User: The target is isochorismatase from Actinomycetota: MALPEIAPYPMPGADEIPPPRVGWRPDPRRAVLLVHDMQNYFLDAFAGDPIPTLIANIDALRRAARAAGVPVVYTAQPGGQTPDQRGLQLDFWGAGVGAAAREPAIVDALAPQDGDILLTKWRYSAFLRTDLADLLLPRGRDQLIVTGVYAHIGCQATAVEAFMRDVQPFFVADALADFSAADHRAAVSFAARRCAVVTATAPLVRALAAVPAR

The starting minibinder is: SEDVDAFFEEDGERYYEAVRAGMSVESALETLEALAEQELSPEELEELLERFRRMLEERGFSA

Folding the sequences together gives this model.
Amino acid sequence: MALPEIAPYPMPGADEIPPPRVGWRPDPRRAVLLVHDMQNYFLDAFAGDPIPTLIANIDALRRAARAAGVPVVYTAQPGGQTPDQRGLQLDFWGAGVGAAAREPAIVDALAPQDGDILLTKWRYSAFLRTDLADLLLPRGRDQLIVTGVYAHIGCQATAVEAFMRDVQPFFVADALADFSAADHRAAVSFAARRCAVVTATAPLVRALAAVPAR
Amino acid sequence: SEDVDAFFEEDGERYYEAVRAGMSVESALETLEALAEQELSPEELEELLERFRRMLEERGFSA
């Protein structure tokens, strides 16, 4: 087992959000909500906090997104990957998500609904070997709201790649989780300084609701 | 209200479980308010938040 056991830690509060360097604002006509790798395999590594909070906040975000006409896109790594499918991740992380049906499944509380999009996740970036880019700029959507696990790995890599593709990332500090409070804080700090607007669930729900869906 | 009841039964219970697991009461109230204010009248929203505070207090949590 290559994933660490993750000791409980408190979800970052609104007072821990770094100020933005840029004036990007979420717009439901431009945004896509990414629910990144919220699978039982990754969540079972946590002993408690911040997972119940994470699930509650992503659920609030996906409901606000749906009400505002924002596409909700899930990523999930397949179970039972071959060495060729796994690539160098095999060396760093071991076999990954197991073949048993529970491990690759998205946590029940966040199960995708009709109209949601599910992408097979292969590498750290959700863009790599997926259709994520096709759901963005070609459809007039240049904002990506990043949530899920793990903040300093797949979530961070995805935010950086979104930035490099001229897609504005919104890194939702209290809708992410990581191996530790320190890793979580470091990912939030990096995102705020280099590639994203860092925000929180409550203000984001309000921002999406402020522009009615068409 | 039936709308308040539905909201309380789904979202109220979900945020209660989050508070039990370590979410601050302040954060839970703020996020529940942000979600509910899109669908509830100001009077219904106040009713929801009061019920949520009361539930927390009855179960040993306070702001």
């Amino acid at each position: 087992m290559a994933l660490p056991e993750i000791a409980p830690y408190p979800m970052p509060g609104a007072d821990e959000i770094p100020p933005p360097r840029v004036g990007w604002r979420p717009d439901p006509r431009r945004a896509v909500l990414l629910v990144h790798d919220m699978q039982n395999y990754f969540l079972d590594a946590f002993a408690g906090d911040p997972i119940p909070t994470l699930i509650a906040n992503i659920d609030a975000l996906r409901r606000a997104a749906r009400a505002a006409g924002v596409p909700v896109v899930y990523t999930a790594q397949p179970g039972g990957q071959t060495p060729d499918q796994r690539g160098l991740q095999l060396d760093f992380w071991g076999a990954g998500v197991g073949a048993a049906a529970r491990e690759p499944a998205i946590v029940d509380a966040l199960a995708p609904q009709d109209g949601d999009i599910l992408l097979t996740k292969w590498r750290y970036s959700a863009f790599l070997r997926t259709d994520l880019a096709d759901l963005l700029l070609p459809r007039g959507r240049d904002q990506l709201i990043v949530t899920g696990v793990y903040a300093h790995i797949g979530c961070q890599a995805t935010a950086v790649e979104a930035f490099m593709r001229d897609v504005q990332p919104f890194f939702v500090a209290d809708a992410l989780a990581d191996f530790s409070a320190a890793d979580h804080r470091a990912a939030v700090s990096f995102a705020a300084r280099r590639c994203a607007v860092v925000t929180a669930t409550a203000p984001l729900v309000r921002a999406l609701a402020a522009v009615p869906a068409r | 209200s039936e709308d308040v009841d539905a909201f309380f039964e789904e979202d109220g219970e979900r945020y209660y479980e989050a508070v039990r697991a370590g979410m601050s009461v302040e954060s839970a109230l703020e996020t529940l308010e942000a979600l509910a204010e899109q669908e509830l009248s100001p009077e219904e929203l106040e009713e929801l938040l009061e019920r949520f505070r009361r539930m927390l207090e009855e179960r040993g949590f306070s702001a």

All structures and binding outcomes here are computed predictions, not measurements.

What does the first step, E30H/E33F/E37Q in the binder's second helix, do?

Expert: Predicted binding is weaker, so the start remains the baseline. Binder E30 rests against target A202, while E33 and E37 form salt bridges with target R206. The variant cannot be placed reliably. Losing the negative charge around that arginine is a plausible cause, though no substitution is tested alone.

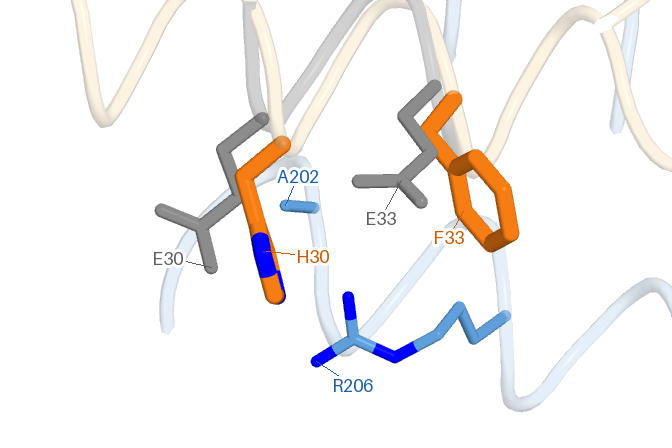
E30H and E33F near target A202 and R206, with old side chains gray, new ones orange and target residues blue. Each close-up shows one of several predicted models, with close polar atoms joined by dashes; the text counts only contacts that most of the models share.

User: What about Y15I, in the first helix?

Expert: It is predicted to bind worse and is dropped. The tyrosine lies against target A56 and hydrogen-bonds to its backbone and to target N57. An isoleucine side chain is shorter and cannot hydrogen-bond, which may explain why no dependable pose emerges.

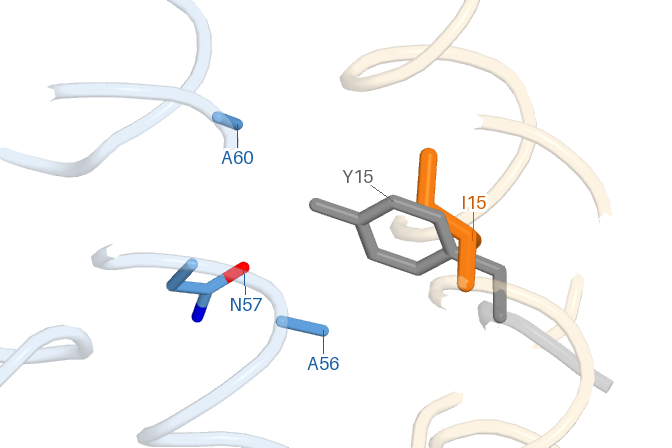
Y15I beside target A56, N57 and A60.

User: And R14K/A18L/A21H, along the same helix?

Expert: Predicted binding weakens, and the baseline stands. Binder R14 contacts target A56 and forms a salt bridge with D59, binder A18 grazes target P52, T53 and A56, and binder A21 sits against that proline. The variant's placement is uncertain. Lysine keeps the charge, so altered geometry or crowding by the other, larger replacements could be responsible.

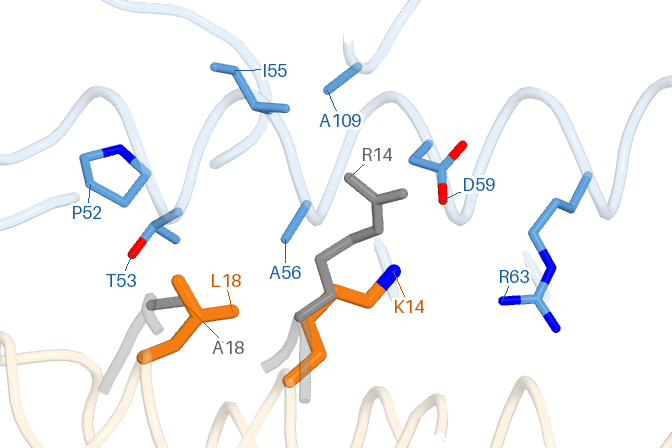
R14K and A18L near target P52, T53, A56 and D59.

User: How does D11L/Y15F/G22S fare?

Expert: It is predicted to bind far worse and is discarded. Leucine cannot keep binder D11's salt bridge to target R63, and phenylalanine lacks Y15's hydrogen-bonding hydroxyl. Serine might also distort the loop where binder G22's backbone bonds to target D49. With no trustworthy pose, these remain inferences.

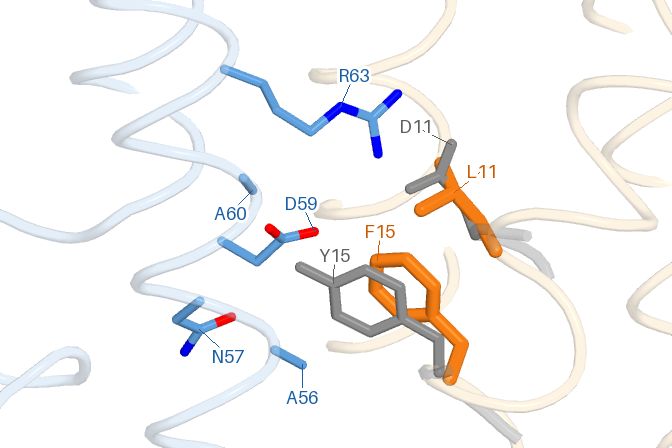
Y15F and D11L, overlaid on the earlier design's pose, near target A56, N57, D59 and R63.

User: What happens with D11Q/A21S/Q38L?

Expert: Predicted binding is much weaker, so the start is retained. Binder A21 and Q38 originally touch target P52 and A209, respectively, but the variant has no clear placement. As in the previous step, D11 loses the charge that pairs with target R63, making it a suspect without isolating it.

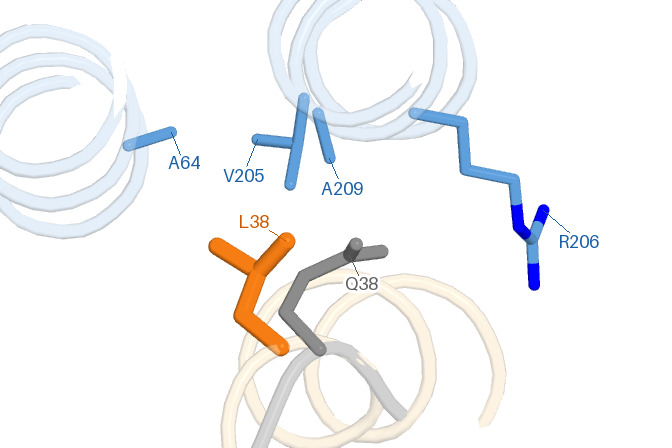
Q38L, overlaid on the earlier design's pose, near target A64, V205, R206 and A209.

User: And Q38Y alone?

Expert: Predicted binding is about the same, and Q38 stays. Both side chains reach from the second helix to target A209, so the ring appears to add little.

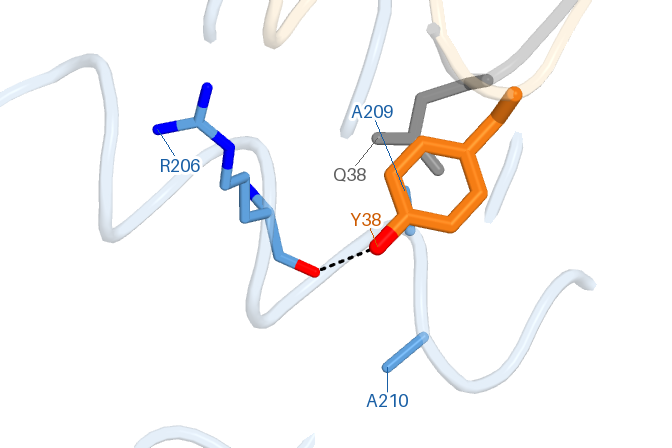
Q38Y near target R206, A209 and A210.

User: What does T31V, in the second helix, do?

Expert: The modelled interface improves, and this becomes the baseline. Threonine only skims target N57, A60, T201 and A202, whereas valine settles against T201 and A202. Swapping a hydroxyl for a methyl preserves the branched shape and probably suits this partly nonpolar spot better.

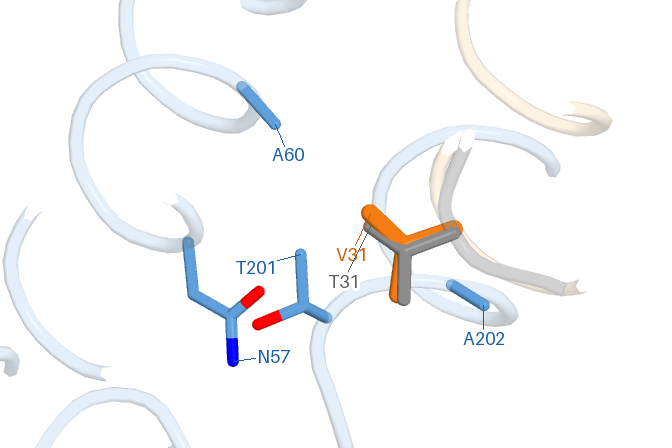
T31V among target N57, A60, T201 and A202.

User: How about A21S/A36G/Q38M?

Expert: Predicted binding is stronger, and all three carry forward. Binder S21 still touches target P52, and position 36 has no lasting contact before or after. Binder M38 keeps target A209 and adds A64, plausibly because its flexible, nonpolar chain fits between alanines. Binder E39 also gains a salt bridge to target R63. No single substitution can take the credit.

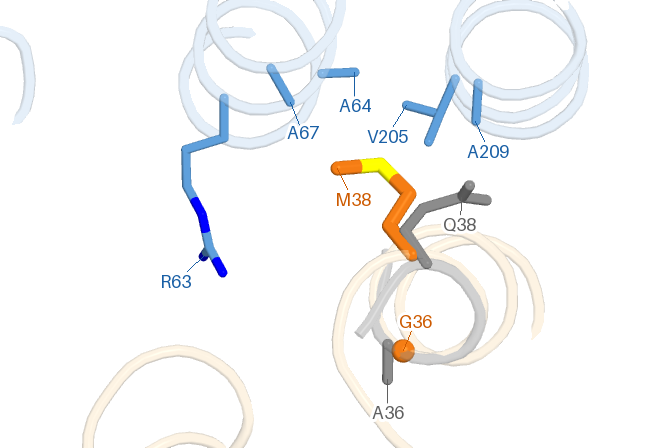
Q38M and A36G with target R63, A64, A67, V205 and A209.

User: What about S27E, in the second helix?

Expert: The variant is predicted to bind far worse and is set aside. Binder S27 has no persistent target contact, and the variant cannot be positioned with confidence, so the contacts do not explain the loss.

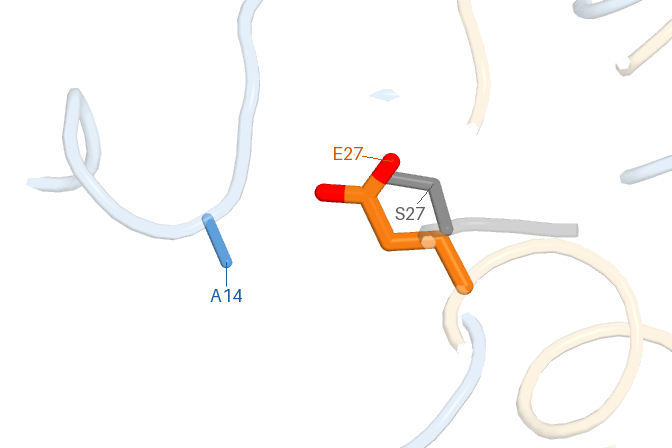
S27E, overlaid on the earlier design's pose, near target A14.

User: And E17Q/S21N/E39L?

Expert: This is predicted to bind better and becomes the baseline. Binder position 17 still only brushes target P52, while position 21 stays against it. Binder L39 gives up the salt bridge and lightly touches target R63 and A67, while binder M38 gains target A67 and A68. That broader nonpolar contact may outweigh the lost charge pair.

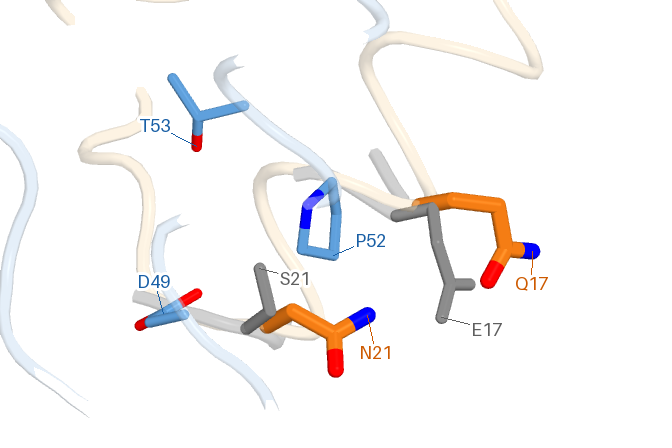
S21N and E17Q near target D49, P52 and T53.

User: What comes of E2I/R14A/E33F?

Expert: The modelled interface deteriorates, so none is kept. Binder E2, R14 and E33 lose their salt bridges to target R63, D59 and R206, respectively. The new alanine still meets target A56, but the isoleucine and phenylalanine hardly reach the arginines. Binder E37 also loses its bridge to target R206, and a new one from binder E10 to target R63 apparently cannot compensate.

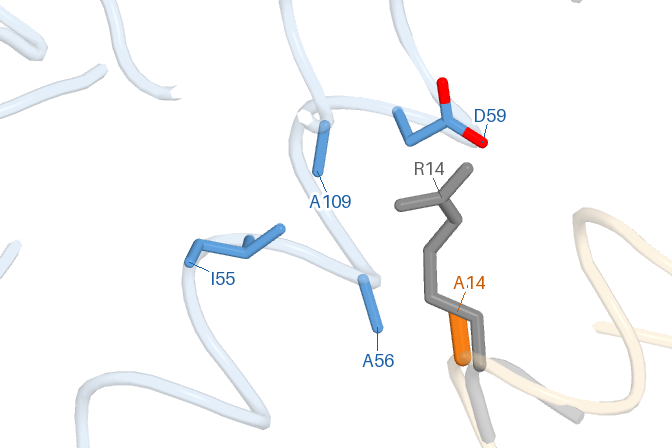
R14A near target I55, A56, D59 and A109.

User: What does N21S do by itself?

Expert: Predicted binding is stronger, giving a new baseline. Serine keeps the contact with target P52 and adds a hydrogen bond to target D49, the likely source of the gain. This suggests that E17Q/S21N/E39L owed its advantage to something other than the asparagine.

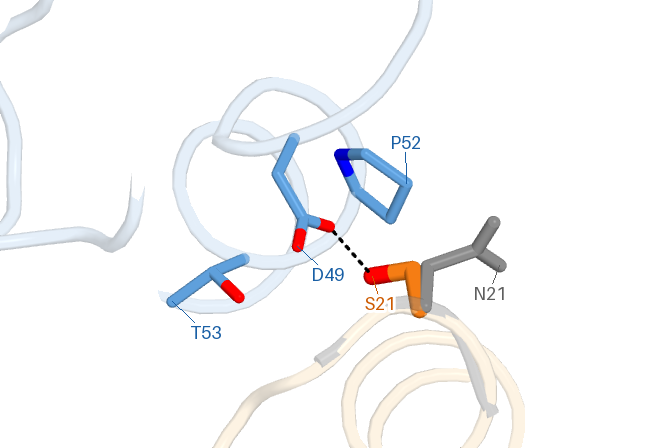
N21S beside target D49, P52 and T53.

User: How does E30D/L39E/E46K compare?

Expert: It is predicted to bind worse, and the baseline holds. Binder D30 keeps target A202 and adds a salt bridge to R206, while binder E39 regains its bridge to target R63. Position 46, in the binder's third helix, makes no stable contact either way. However, binder F7 and L35 lose their packing against target R63 and A64, and binder S21 loses its bond to target D49. The new charge pairs seem to cost fit elsewhere.

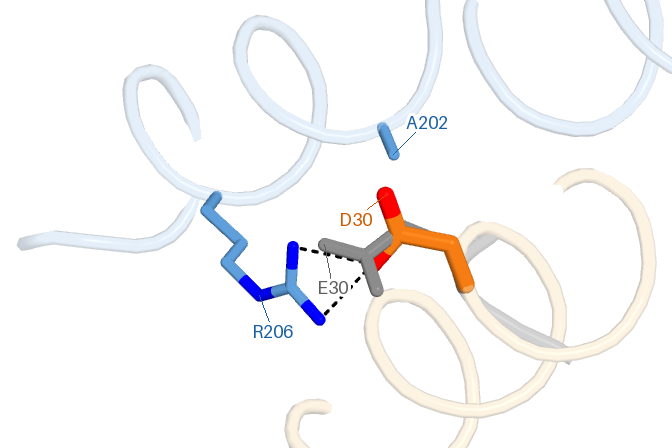
E30D near target A202 and R206.

User: And S27E/E30D/L39E?

Expert: Predicted binding is far weaker, so these are dropped too. Previously without a steady partner, binder position 27 now touches target G13 and hydrogen-bonds to the backbone of target A14. Binder D30 and E39 bridge to target R206 and R63, but binder F7, L35 and M38 lose packing against target R63, A64 and A67, respectively. Given its effect alone, S27E probably deepens the loss despite its new contacts.

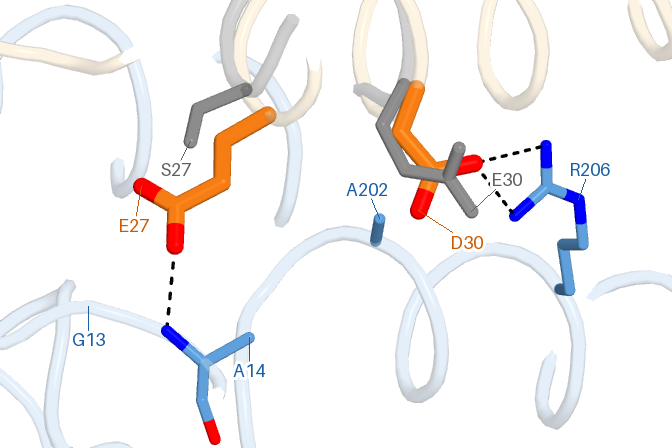
E30D and S27E with target G13, A14, A202 and R206.

User: What about L29I?

Expert: The modelled interface is essentially unchanged, and L29 stays. Neither side chain at this second-helix position engages the target consistently.

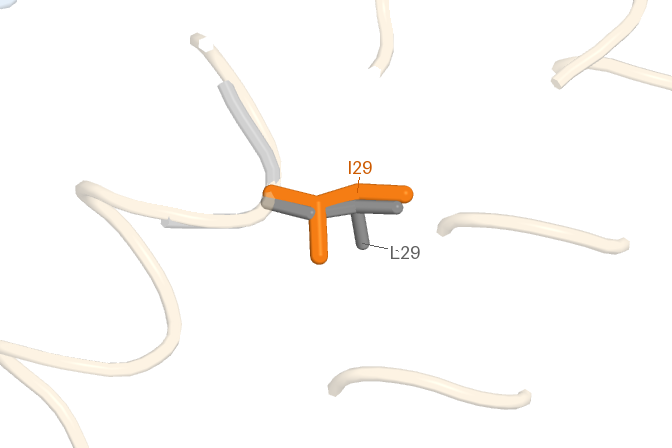
L29I, with no target residue near enough to draw.

User: And Y15A/A18L/L35F?

Expert: It is predicted to bind much worse, leaving the baseline in place. Alanine removes the side chain that hydrogen-bonds to target A56 and N57. Binder A18 already fits against target T53, and binder L35 against target A60 and A64, so larger residues may crowd there. No reliable pose is available to separate these explanations.

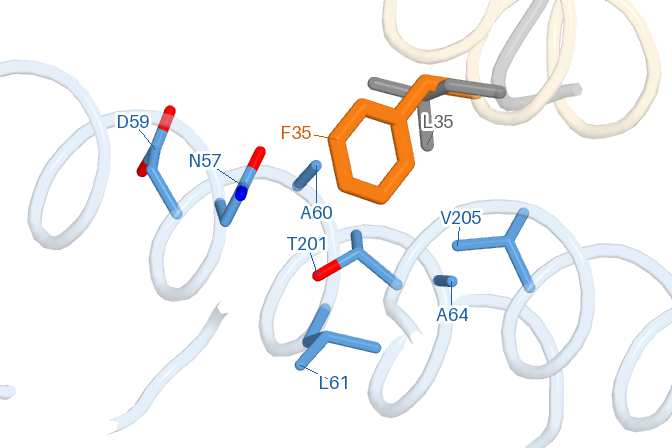
L35F, overlaid on the earlier design's pose, near target A60, L61, A64 and V205.

User: Which design comes out best overall?

Expert: The design carrying E17Q/A21S/T31V/A36G/Q38M/E39L is predicted to bind far better than the start, with a confidently modelled interface. Its sequence is: SEDVDAFFEEDGERYYQAVRSGMSVESALEVLEALGEMLLSPEELEELLERFRRMLEERGFSA

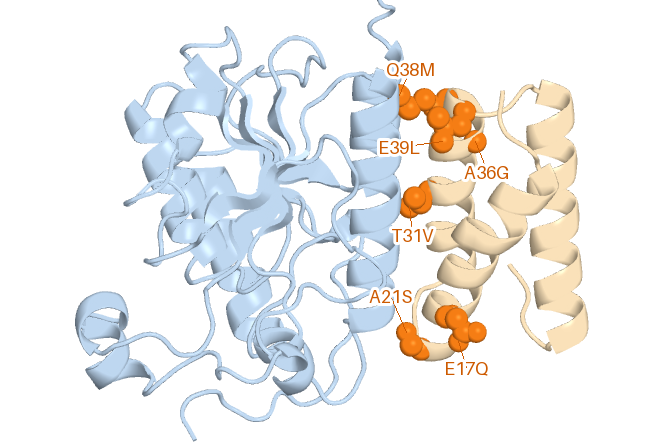
The final complex, with the target pale blue, the binder pale orange and side chains that differ from the start as orange spheres.

User: What does this target want from a binder?

Expert: On the binder's first helix, the predictions favor specific polar partners: acidic D11 for target R63, basic R14 for target D59, Y15 for hydrogen bonds to target A56 and N57, and a small hydroxyl at 21 for target D49 beside P52.

On the second helix, they favor nonpolar side chains against an alanine-rich surface: V31 on target T201 and A202, A34 on target A202, V205 and R206, L35 on target A60 and A64, and flexible M38 across target A64, A67, A68 and A209. Alongside these, binder E33 and E37 pair with target R206.

The predictions disfavor replacing binder Y15 or placing glutamate at 27. Combined substitutions also argue, less directly, against removing the charges at binder 11, 14, 33 and 37, enlarging 18 or 35, or adding salt bridges through E30D/L39E at the expense of existing packing.